# Mutating an antibody Fv against a DUF1858 protein

The target is a DUF1858 domain-containing protein from unclassified Armatimonadota.

Target sequence: MSTNFEITKESIIADVLREHPECIEVFDRHHMPCRTCMGASVGTLAEGAMMHDLDLDTILAELRECCARSGSGNSAPTSEP

Starting Fv, with each chain numbered sequentially: VH: QVQLQESGPGLVKPSETLSLTCTVSGFIISNSFLHWVRQAPGKGLEWLGVIFFSGRTIYNTPFTSRLTISVDTSKNQFSLKLSSVTAADTAVYYCARMRGMYLDHWGQGTLVTVSS VL: EIVLTQSPDFQSVTPKEKVTITCRASQSIYNHVHWYQQKPDQSPKLLIKHTSELVSGIPSRFSGSGSGTDFTLTINSLEAEDAATYYCQQTDLFTLTFGQGTKLEIK

This is the structural model for those sequences.
Amino acid sequence: MSTNFEITKESIIADVLREHPECIEVFDRHHMPCRTCMGASVGTLAEGAMMHDLDLDTILAELRECCARSGSGNSAPTSEP
Amino acid sequence: QVQLQESGPGLVKPSETLSLTCTVSGFIISNSFLHWVRQAPGKGLEWLGVIFFSGRTIYNTPFTSRLTISVDTSKNQFSLKLSSVTAADTAVYYCARMRGMYLDHWGQGTLVTVSS
Amino acid sequence: EIVLTQSPDFQSVTPKEKVTITCRASQSIYNHVHWYQQKPDQSPKLLIKHTSELVSGIPSRFSGSGSGTDFTLTINSLEAEDAATYYCQQTDLFTLTFGQGTKLEIK
Repeated sequence: MSTNFEITKESIIADVLREHPECIEVFDRHHMPCRTCMGASVGTLAEGAMMHDLDLDTILAELRECCARSGSGNSAPTSEP
Repeated sequence: QVQLQESGPGLVKPSETLSLTCTVSGFIISNSFLHWVRQAPGKGLEWLGVIFFSGRTIYNTPFTSRLTISVDTSKNQFSLKLSSVTAADTAVYYCARMRGMYLDHWGQGTLVTVSS
Repeated sequence: EIVLTQSPDFQSVTPKEKVTITCRASQSIYNHVHWYQQKPDQSPKLLIKHTSELVSGIPSRFSGSGSGTDFTLTINSLEAEDAATYYCQQTDLFTLTFGQGTKLEIK
């Protein structure tokens, strides 16, 4: 199901990878084992960054850049509650 | 200071539900993950599951049908319920705080014996 | 699922000797291995995080090393109080796995 998916701190990790499979390179670069992990279907980007002691803003910027490079701007820089 | 304290009945009958509470203080619950870990007598540590501040949970595969972990933020309490217990569920049960990718603070543990 | 296998399961050791405990992961876990000490009738205590980072308050005779799949905990000059069971642990995005444990006893 295709929707207007925005990458925010509350996005579920698995949803990000489903909508933008190319983003796996960002997670791999930061040593986040997200490919088949049960935790990816439950945890948000904020929770994953916190657990891995990573800067959330850096991760979001890299993901948004990755999506813009490969797509027509499906991700937006502003988060929606 | 960060503190975690398990509490609950020390004896549970087979086929009934084991129910434990972990009372926490000294840290911000919204920035932490809480895990339950158990240890059968003479055996190693066994991870049971984790609860996020949001109330979302992940359970270790063998326990997905029997385990419920929950949180009551108004009481700073996390709960564990394990249904349909057998003697194999006799263990010391720990709650522990995850910071980063490791468990930096542990409760003192509470022994639960499953026996008629 | 990531399996952590420790060696040895049990070791009887003499004070002041160097002790080495190994932890092998079934697949690469980068440097995401953490070590715990558990004395009889006590809760586990974190010793080392991220393979080699010594936790504040832990004696410097403890050290950790390794990468990928092979990790080592070393006690450089064993003291009597180090008699305990040691566990390695990894996290696979919110989920945890422990090694089966290594029990050290003083001879």

All structures, and all the gains, losses and ties described here, are computed rather than measured.

## Round 1: heavy I58L

Heavy Ile58, in CDR-H2, rests against target Met38 and Val42. With leucine in its place, predicted affinity is essentially unchanged, and the starting Fv remains the working design.

Leu58 keeps target Met38 but loses Val42, while the backbone of heavy Ser54 gains a hydrogen bond to target Glu47. Either aliphatic shape seems to suit this hydrophobic patch.

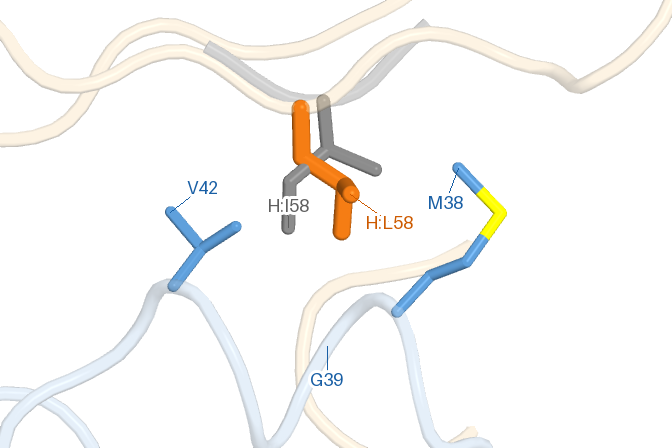
Heavy I58L, with the old side chain gray, the new one orange, and target Met38, Gly39 and Val42 blue. Each close-up shows one of several predicted models, with close polar atoms joined by dashes; a bond that most other predictions lack is treated as absent in the text.

## Round 2: light Y30S + F94S

Light Tyr30 in CDR-L1 touches target His31, and light Phe94 in CDR-L3 covers target Gly39, Gly43, Glu47, Gly48 and Met51. Shortening both to serine is predicted to impair binding, so neither is kept.

The Fv shifts, with Ser30 only grazing target Pro33 and Thr36, and Ser94 grazing Met38. Light His32 and Leu93 lose contacts too. Glycines let a ring lie close to the target backbone, a fit serine probably cannot reproduce, though either mutation could contribute.

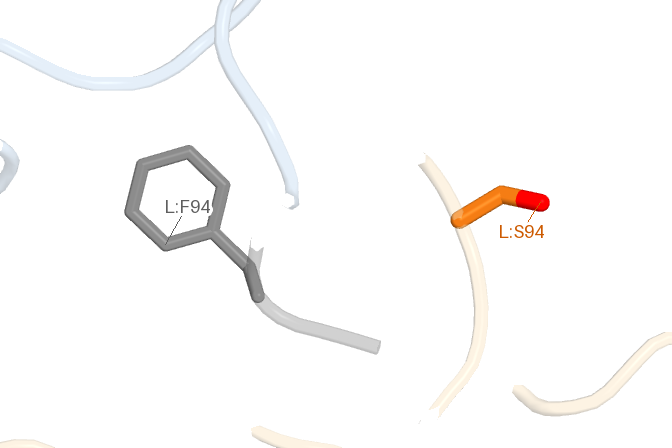
Light F94S, with the old binder laid onto the new pose and no target residue near enough to draw.

## Round 3: heavy F53P + L103F + light F94S

Heavy Phe53 (CDR-H2) and Leu103 (CDR-H3) have no consistent target contact, whereas light Phe94 covers the glycine-rich patch. The modelled interface deteriorates, and the working design stands.

Heavy Pro53 reaches target Glu47, Phe103 finds no steady partner, and light Ser94 merely brushes target Cys37 and Met38. Light His32 and Leu93 again let go of target His31 and Ile13, respectively. The shared F94S is the likeliest cause, although it is not isolated.

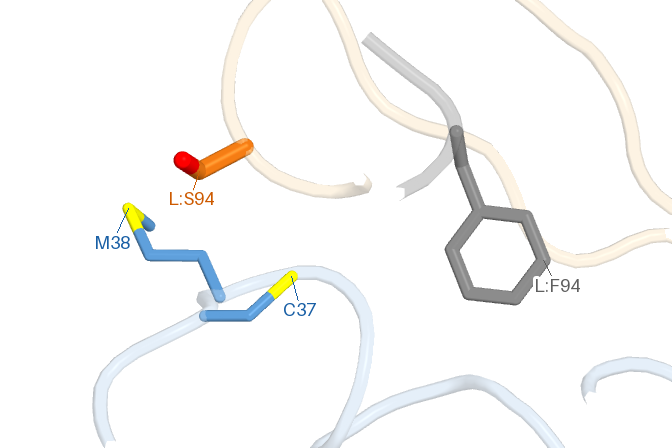
Light F94S near target Cys37 and Met38, with the old binder laid onto the new pose.

## Round 4: heavy F33D + light Y30W + L93I

Heavy Phe33 in CDR-H1 lies against target Glu47, Met50 and Met51. Light Tyr30 meets target His31, and light Leu93 in CDR-L3 contacts target Ile13, Cys34, Gly39 and Ala40. The combination brings a large predicted loss and is discarded.

No reliable pose emerges, so there are no new contacts to read. Aspartate would replace a ring suited to methionines with a negative charge beside target Glu47, a plausible problem that cannot be separated from the light-chain mutations.

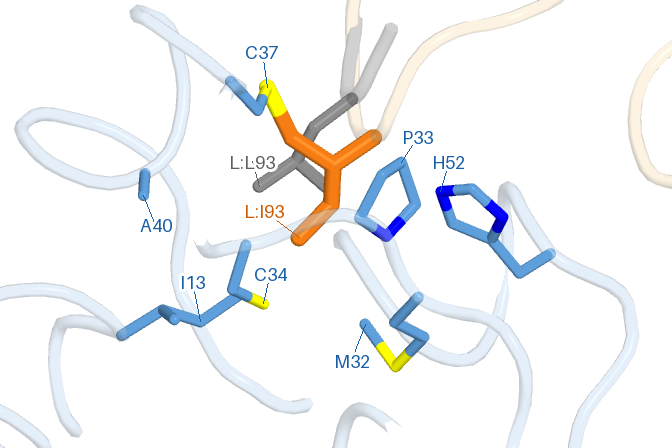
Light L93I with target Ile13, Met32, Pro33, Cys34, Cys37, Ala40 and His52.

## Round 5: heavy F52L + R56Y + light F94Y

In CDR-H2, heavy Phe52 contacts target Val42, Gly43 and Glu47, and heavy Arg56 leans on Val42. Light Phe94 shares target Gly43 and Glu47. Predicted affinity decreases sharply, and nothing carries forward.

The Fv cannot be placed with confidence. The phenylalanines may form a snug joint surface with little tolerance for a smaller side chain or an added hydroxyl, but replacing the arginine could also matter.

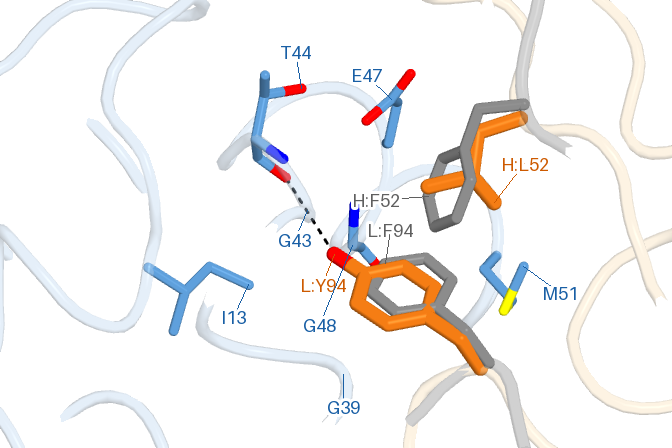
Light F94Y and heavy F52L with target Ile13, Gly39, Gly43, Thr44, Glu47, Gly48 and Met51.

## Round 6: heavy F33Y + F52Y + light Y30H

Heavy Phe33 and Phe52 both meet target Glu47 amid hydrophobic neighbours, and light Tyr30 touches target His31. These mutations are expected to hurt badly, and the working design is retained.

Again the pose is uncertain. Every position stays aromatic, so a ring alone is apparently insufficient. Burying tyrosine hydroxyls without hydrogen-bond partners is one possible cost.

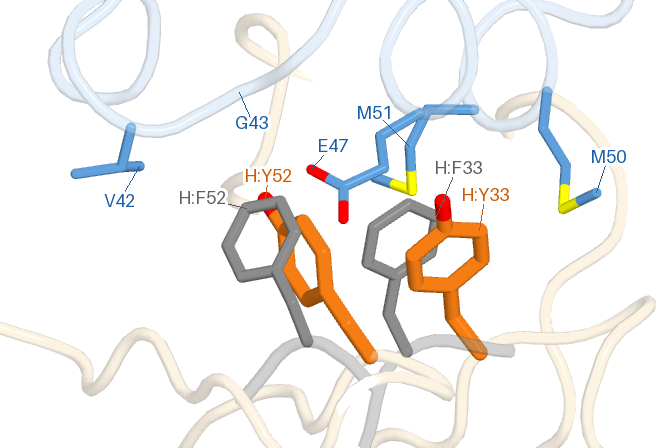
Heavy F33Y + F52Y with target Val42, Gly43, Glu47, Met50 and Met51.

## Round 7: light T91L + F94H

Light Thr91 in CDR-L3 touches target Met51, as does light Phe94 from its place over the glycines. The result is a predicted loss, so the pair is dropped.

In a shifted pose, Leu91 meets target Met38, which His94 only skims. New backbone hydrogen bonds, from light Leu93 to target Thr36 and heavy Ser54 to target Glu47, do not compensate. Histidine may be too small and polar for the patch, or the bulkier leucine may displace the loop.

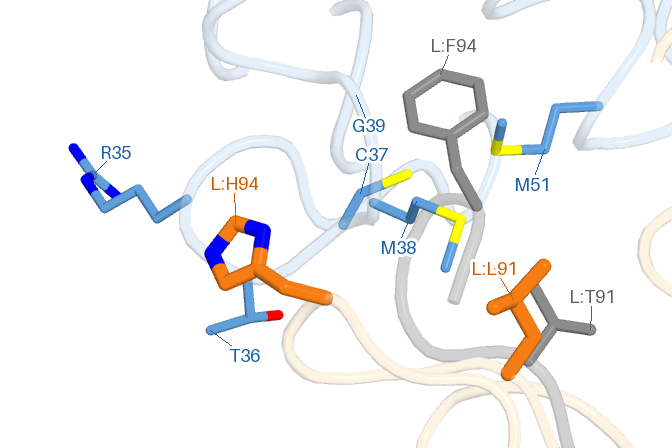
Light T91L + F94H with target Arg35 through Gly39 and Met51, the old binder laid onto the new pose.

## Round 8: heavy G100I + light D92H

Heavy Gly100 in CDR-H3 makes only glancing contact with target Met51, as light Asp92 in CDR-L3 does with target Pro33. Predicted affinity increases, and both mutations enter the working design.

Ile100 now reaches target Asp53, while His92 lies against target Pro33, Thr36 and Cys37 and hydrogen-bonds to Thr36. Heavy Ile58 loses target Met38. Both new side chains appear to fill underused space, though their separate contributions are unknown.

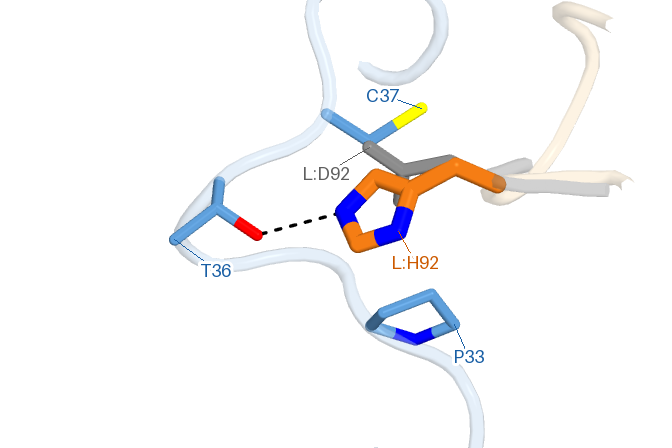
Light D92H with target Pro33, Thr36 and Cys37.

## Round 9: light L93I

In the new working design, light Leu93 contacts target Ile13, Cys37 and Ala40. With isoleucine the modelled interface improves, and the mutation is kept.

Ile93 itself retains only Cys37, but heavy Phe52 gains target Met51, heavy Ile58 regains Met38, and light Phe94 picks up Cys37. Some contacts lapse, including heavy Met101 with target His52. The β-branched side chain may help its neighbours settle. L93I was also part of round 4, which shows how a poor combination can contain a mutation that is useful in another setting.

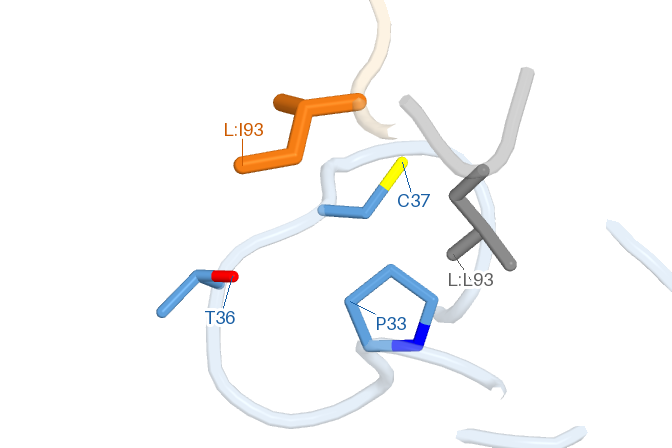
Light L93I with target Pro33, Thr36 and Cys37, the old binder laid onto the new pose.

## Round 10: light Y30S

Light Tyr30 now both packs against and hydrogen-bonds to target His31. Serine is predicted to be neutral and is not adopted.

Ser30 has no lasting target contact, while heavy Ser54 gains a hydrogen bond to target Glu47. The tyrosine looks dispensable here, which points further toward F94S as the trouble in round 2.

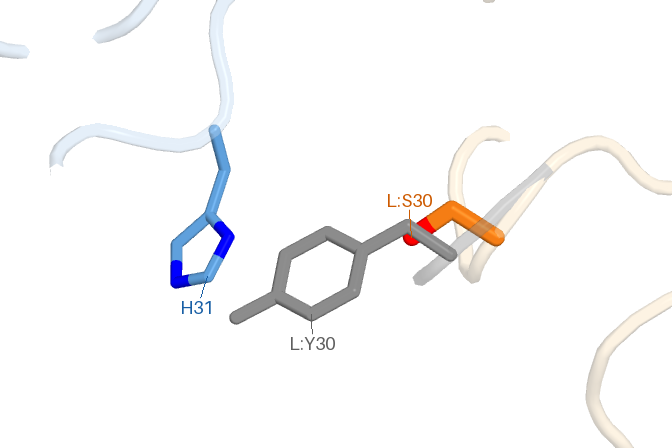
Light Y30S with target His31.

## Round 11: heavy I58L + light F94S

Heavy Ile58 touches target Met38 and Val42, and light Phe94 now sits on target Cys37, Gly39 and Met51. Together the mutations are expected to hurt, and they are set aside.

Leu58 holds only Met38, and Ser94 trades the ring's packing for a main-chain hydrogen bond with target Thr36. Since I58L alone was neutral earlier, the missing phenylalanine probably explains the loss.

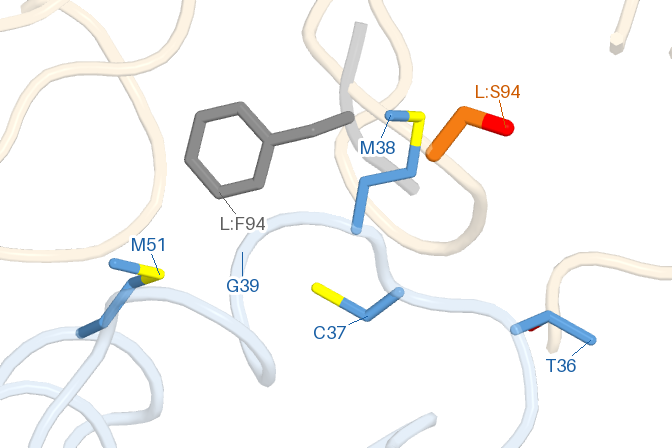
Light F94S with target Thr36, Cys37, Met38, Gly39 and Met51.

## Round 12: heavy F53P + light F94S + L96P

Heavy Phe53 now contacts target Glu47 and Met50, with a backbone hydrogen bond to Glu47. Light Phe94 occupies its usual patch, and light Leu96 in CDR-L3 has no regular target partner. Predicted affinity decreases, leaving the working design as it was.

Heavy Pro53 still meets Glu47, light Pro96 reaches target Met38, and Ser94 forms main-chain hydrogen bonds with target Thr36 and Met38. These additions seem unable to replace the buried ring, although the prolines may carry their own costs.

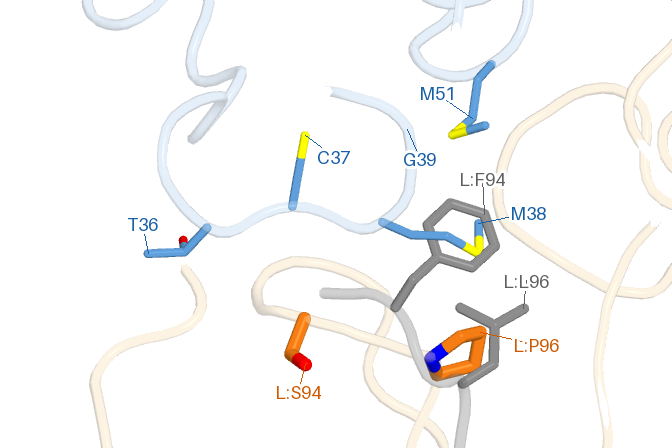
Light F94S + L96P with target Thr36 through Gly39 and Met51.

## Round 13: light H92E

By this stage light His92 touches only target Pro33. Glutamate makes no appreciable difference to predicted binding, so histidine stays.

Glu92 rests on the same proline. The position apparently tolerates a negative charge and does not depend on the imidazole ring.

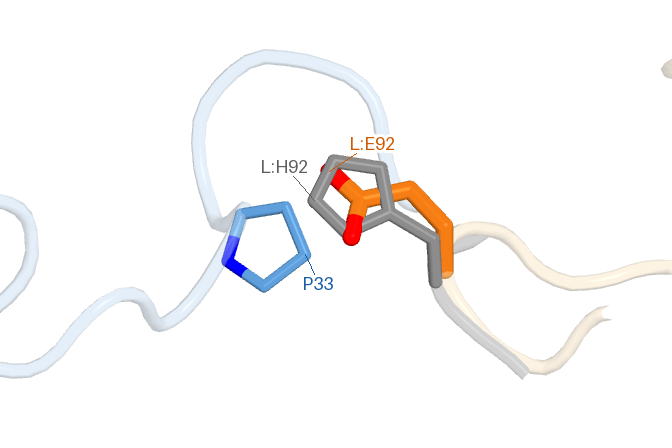
Light H92E with target Pro33.

## Round 14: heavy N31E + F53P + I58L

Heavy Asn31 in CDR-H1 grazes target Met50, heavy Phe53 engages target Glu47 and Met50, and heavy Ile58 spans target Met38 and Val42. The set yields a predicted gain and joins the working design.

Glu31 remains marginal, Pro53 keeps only the packing against Glu47, and Leu58 holds both Met38 and Val42. Heavy Ser54 gains a hydrogen bond to target Glu47, heavy Met101 recovers target His52, and light Ile93 reaches target Pro33, while heavy Arg99 loses Met50. Proline may stiffen CDR-H2 in a useful shape, but no single mutation can take the credit.

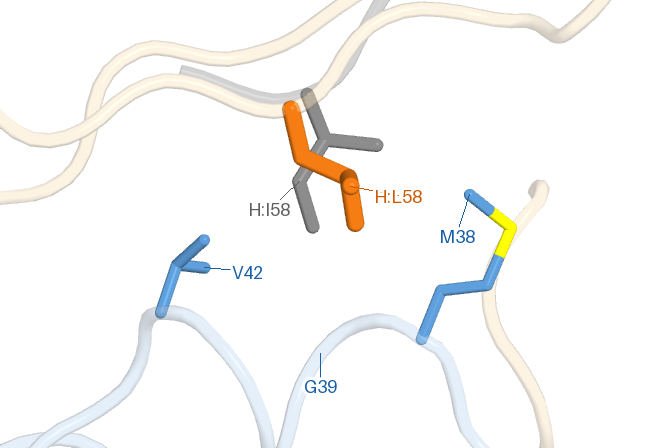
Heavy I58L with target Met38, Gly39 and Val42.

## Round 15: heavy E31G

Heavy Glu31 is only just in reach of target Met50. Removing its side chain leaves predicted affinity about level, and the working design keeps glutamate.

Gly31 is equally peripheral, suggesting that the previous gain owes more to the CDR-H2 mutations.

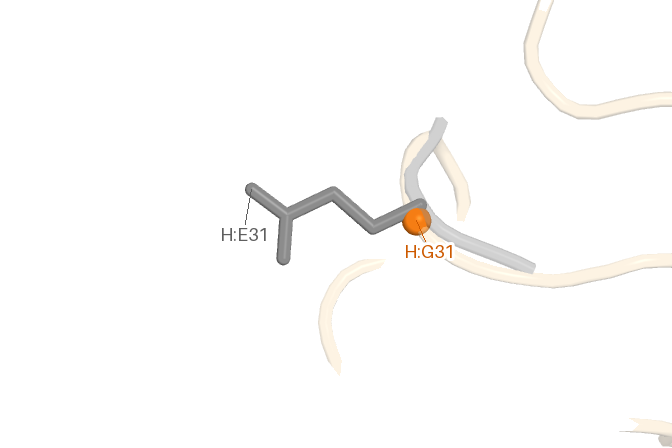
Heavy E31G, with no target residue near enough to draw.

## Round 16: heavy R56K + light F94S

Heavy Arg56 lies along target Ile12 and Val42, and light Phe94 covers target Cys37, Gly39 and Met51. The modelled interface deteriorates severely, and the pair is rejected.

Lys56 keeps only Val42. Ser94 touches target Met38 and makes a main-chain hydrogen bond with Thr36, while light Ile93 loses target Pro33 and Cys37. The drop exceeds those of the other F94S combinations, perhaps because arginine's reach matters or because the background has changed.

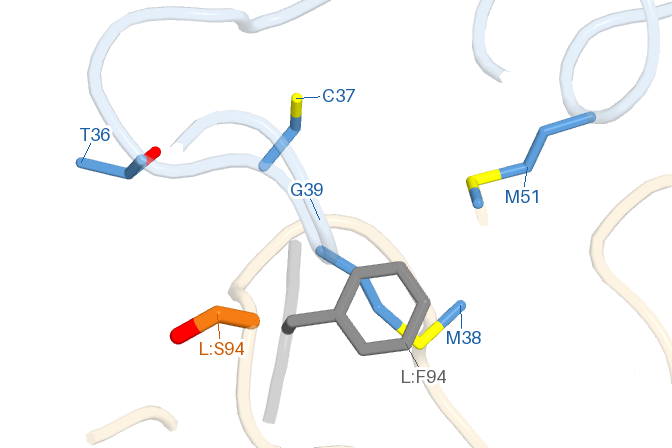
Light F94S with target Thr36, Cys37, Met38, Gly39 and Met51.

## The final design and what the predictions favor

The best design comes from round 14 and carries heavy N31E + F53P + I58L + G100I and light D92H + L93I. Its interface is confidently modelled, with a large predicted gain over the start.

Final sequence: VH: QVQLQESGPGLVKPSETLSLTCTVSGFIISESFLHWVRQAPGKGLEWLGVIFPSGRTLYNTPFTSRLTISVDTSKNQFSLKLSSVTAADTAVYYCARMRIMYLDHWGQGTLVTVSS VL: EIVLTQSPDFQSVTPKEKVTITCRASQSIYNHVHWYQQKPDQSPKLLIKHTSELVSGIPSRFSGSGSGTDFTLTINSLEAEDAATYYCQQTHIFTLTFGQGTKLEIK

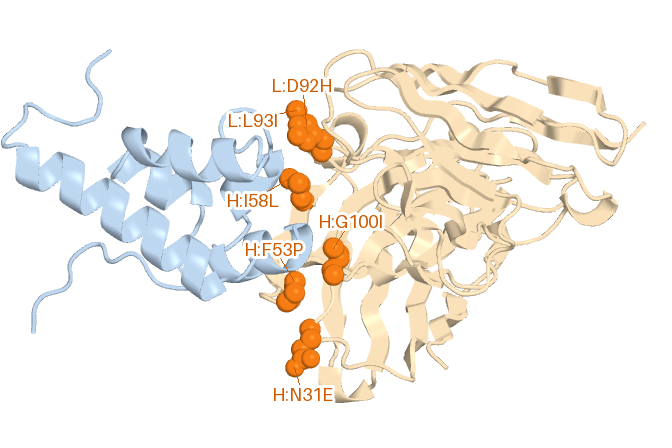
The whole final complex, with the target pale blue, the binder pale orange and side chains that differ from the start as orange spheres.

The predictions favor nonpolar rings over the target's glycine- and methionine-rich surface: light Phe94 on Cys37, Gly39 and Met51, heavy Phe33 on Glu47, Met50 and Met51, and heavy Phe52 on Val42, Gly43 and Glu47. Every combination replacing one of them fares worse, although none is mutated alone. Heavy Met98 and Met101 add to the packing around target Met51.

Around that core, the models favor isoleucine at light 93, the only gain traced to a single mutation. Heavy Ile100 and Pro53 belong to favorable combinations, with heavy Ser54 hydrogen-bonding to target Glu47. Heavy 58 accepts leucine or isoleucine, and the long heavy Arg56 seems worth retaining. Heavy 31 and light 30 and 92 tolerate the single substitutions tried on the later designs.

The changes to avoid, on these predictions, are smaller, charged or hydroxyl-bearing side chains in place of the core phenylalanines, even when new backbone hydrogen bonds appear in exchange.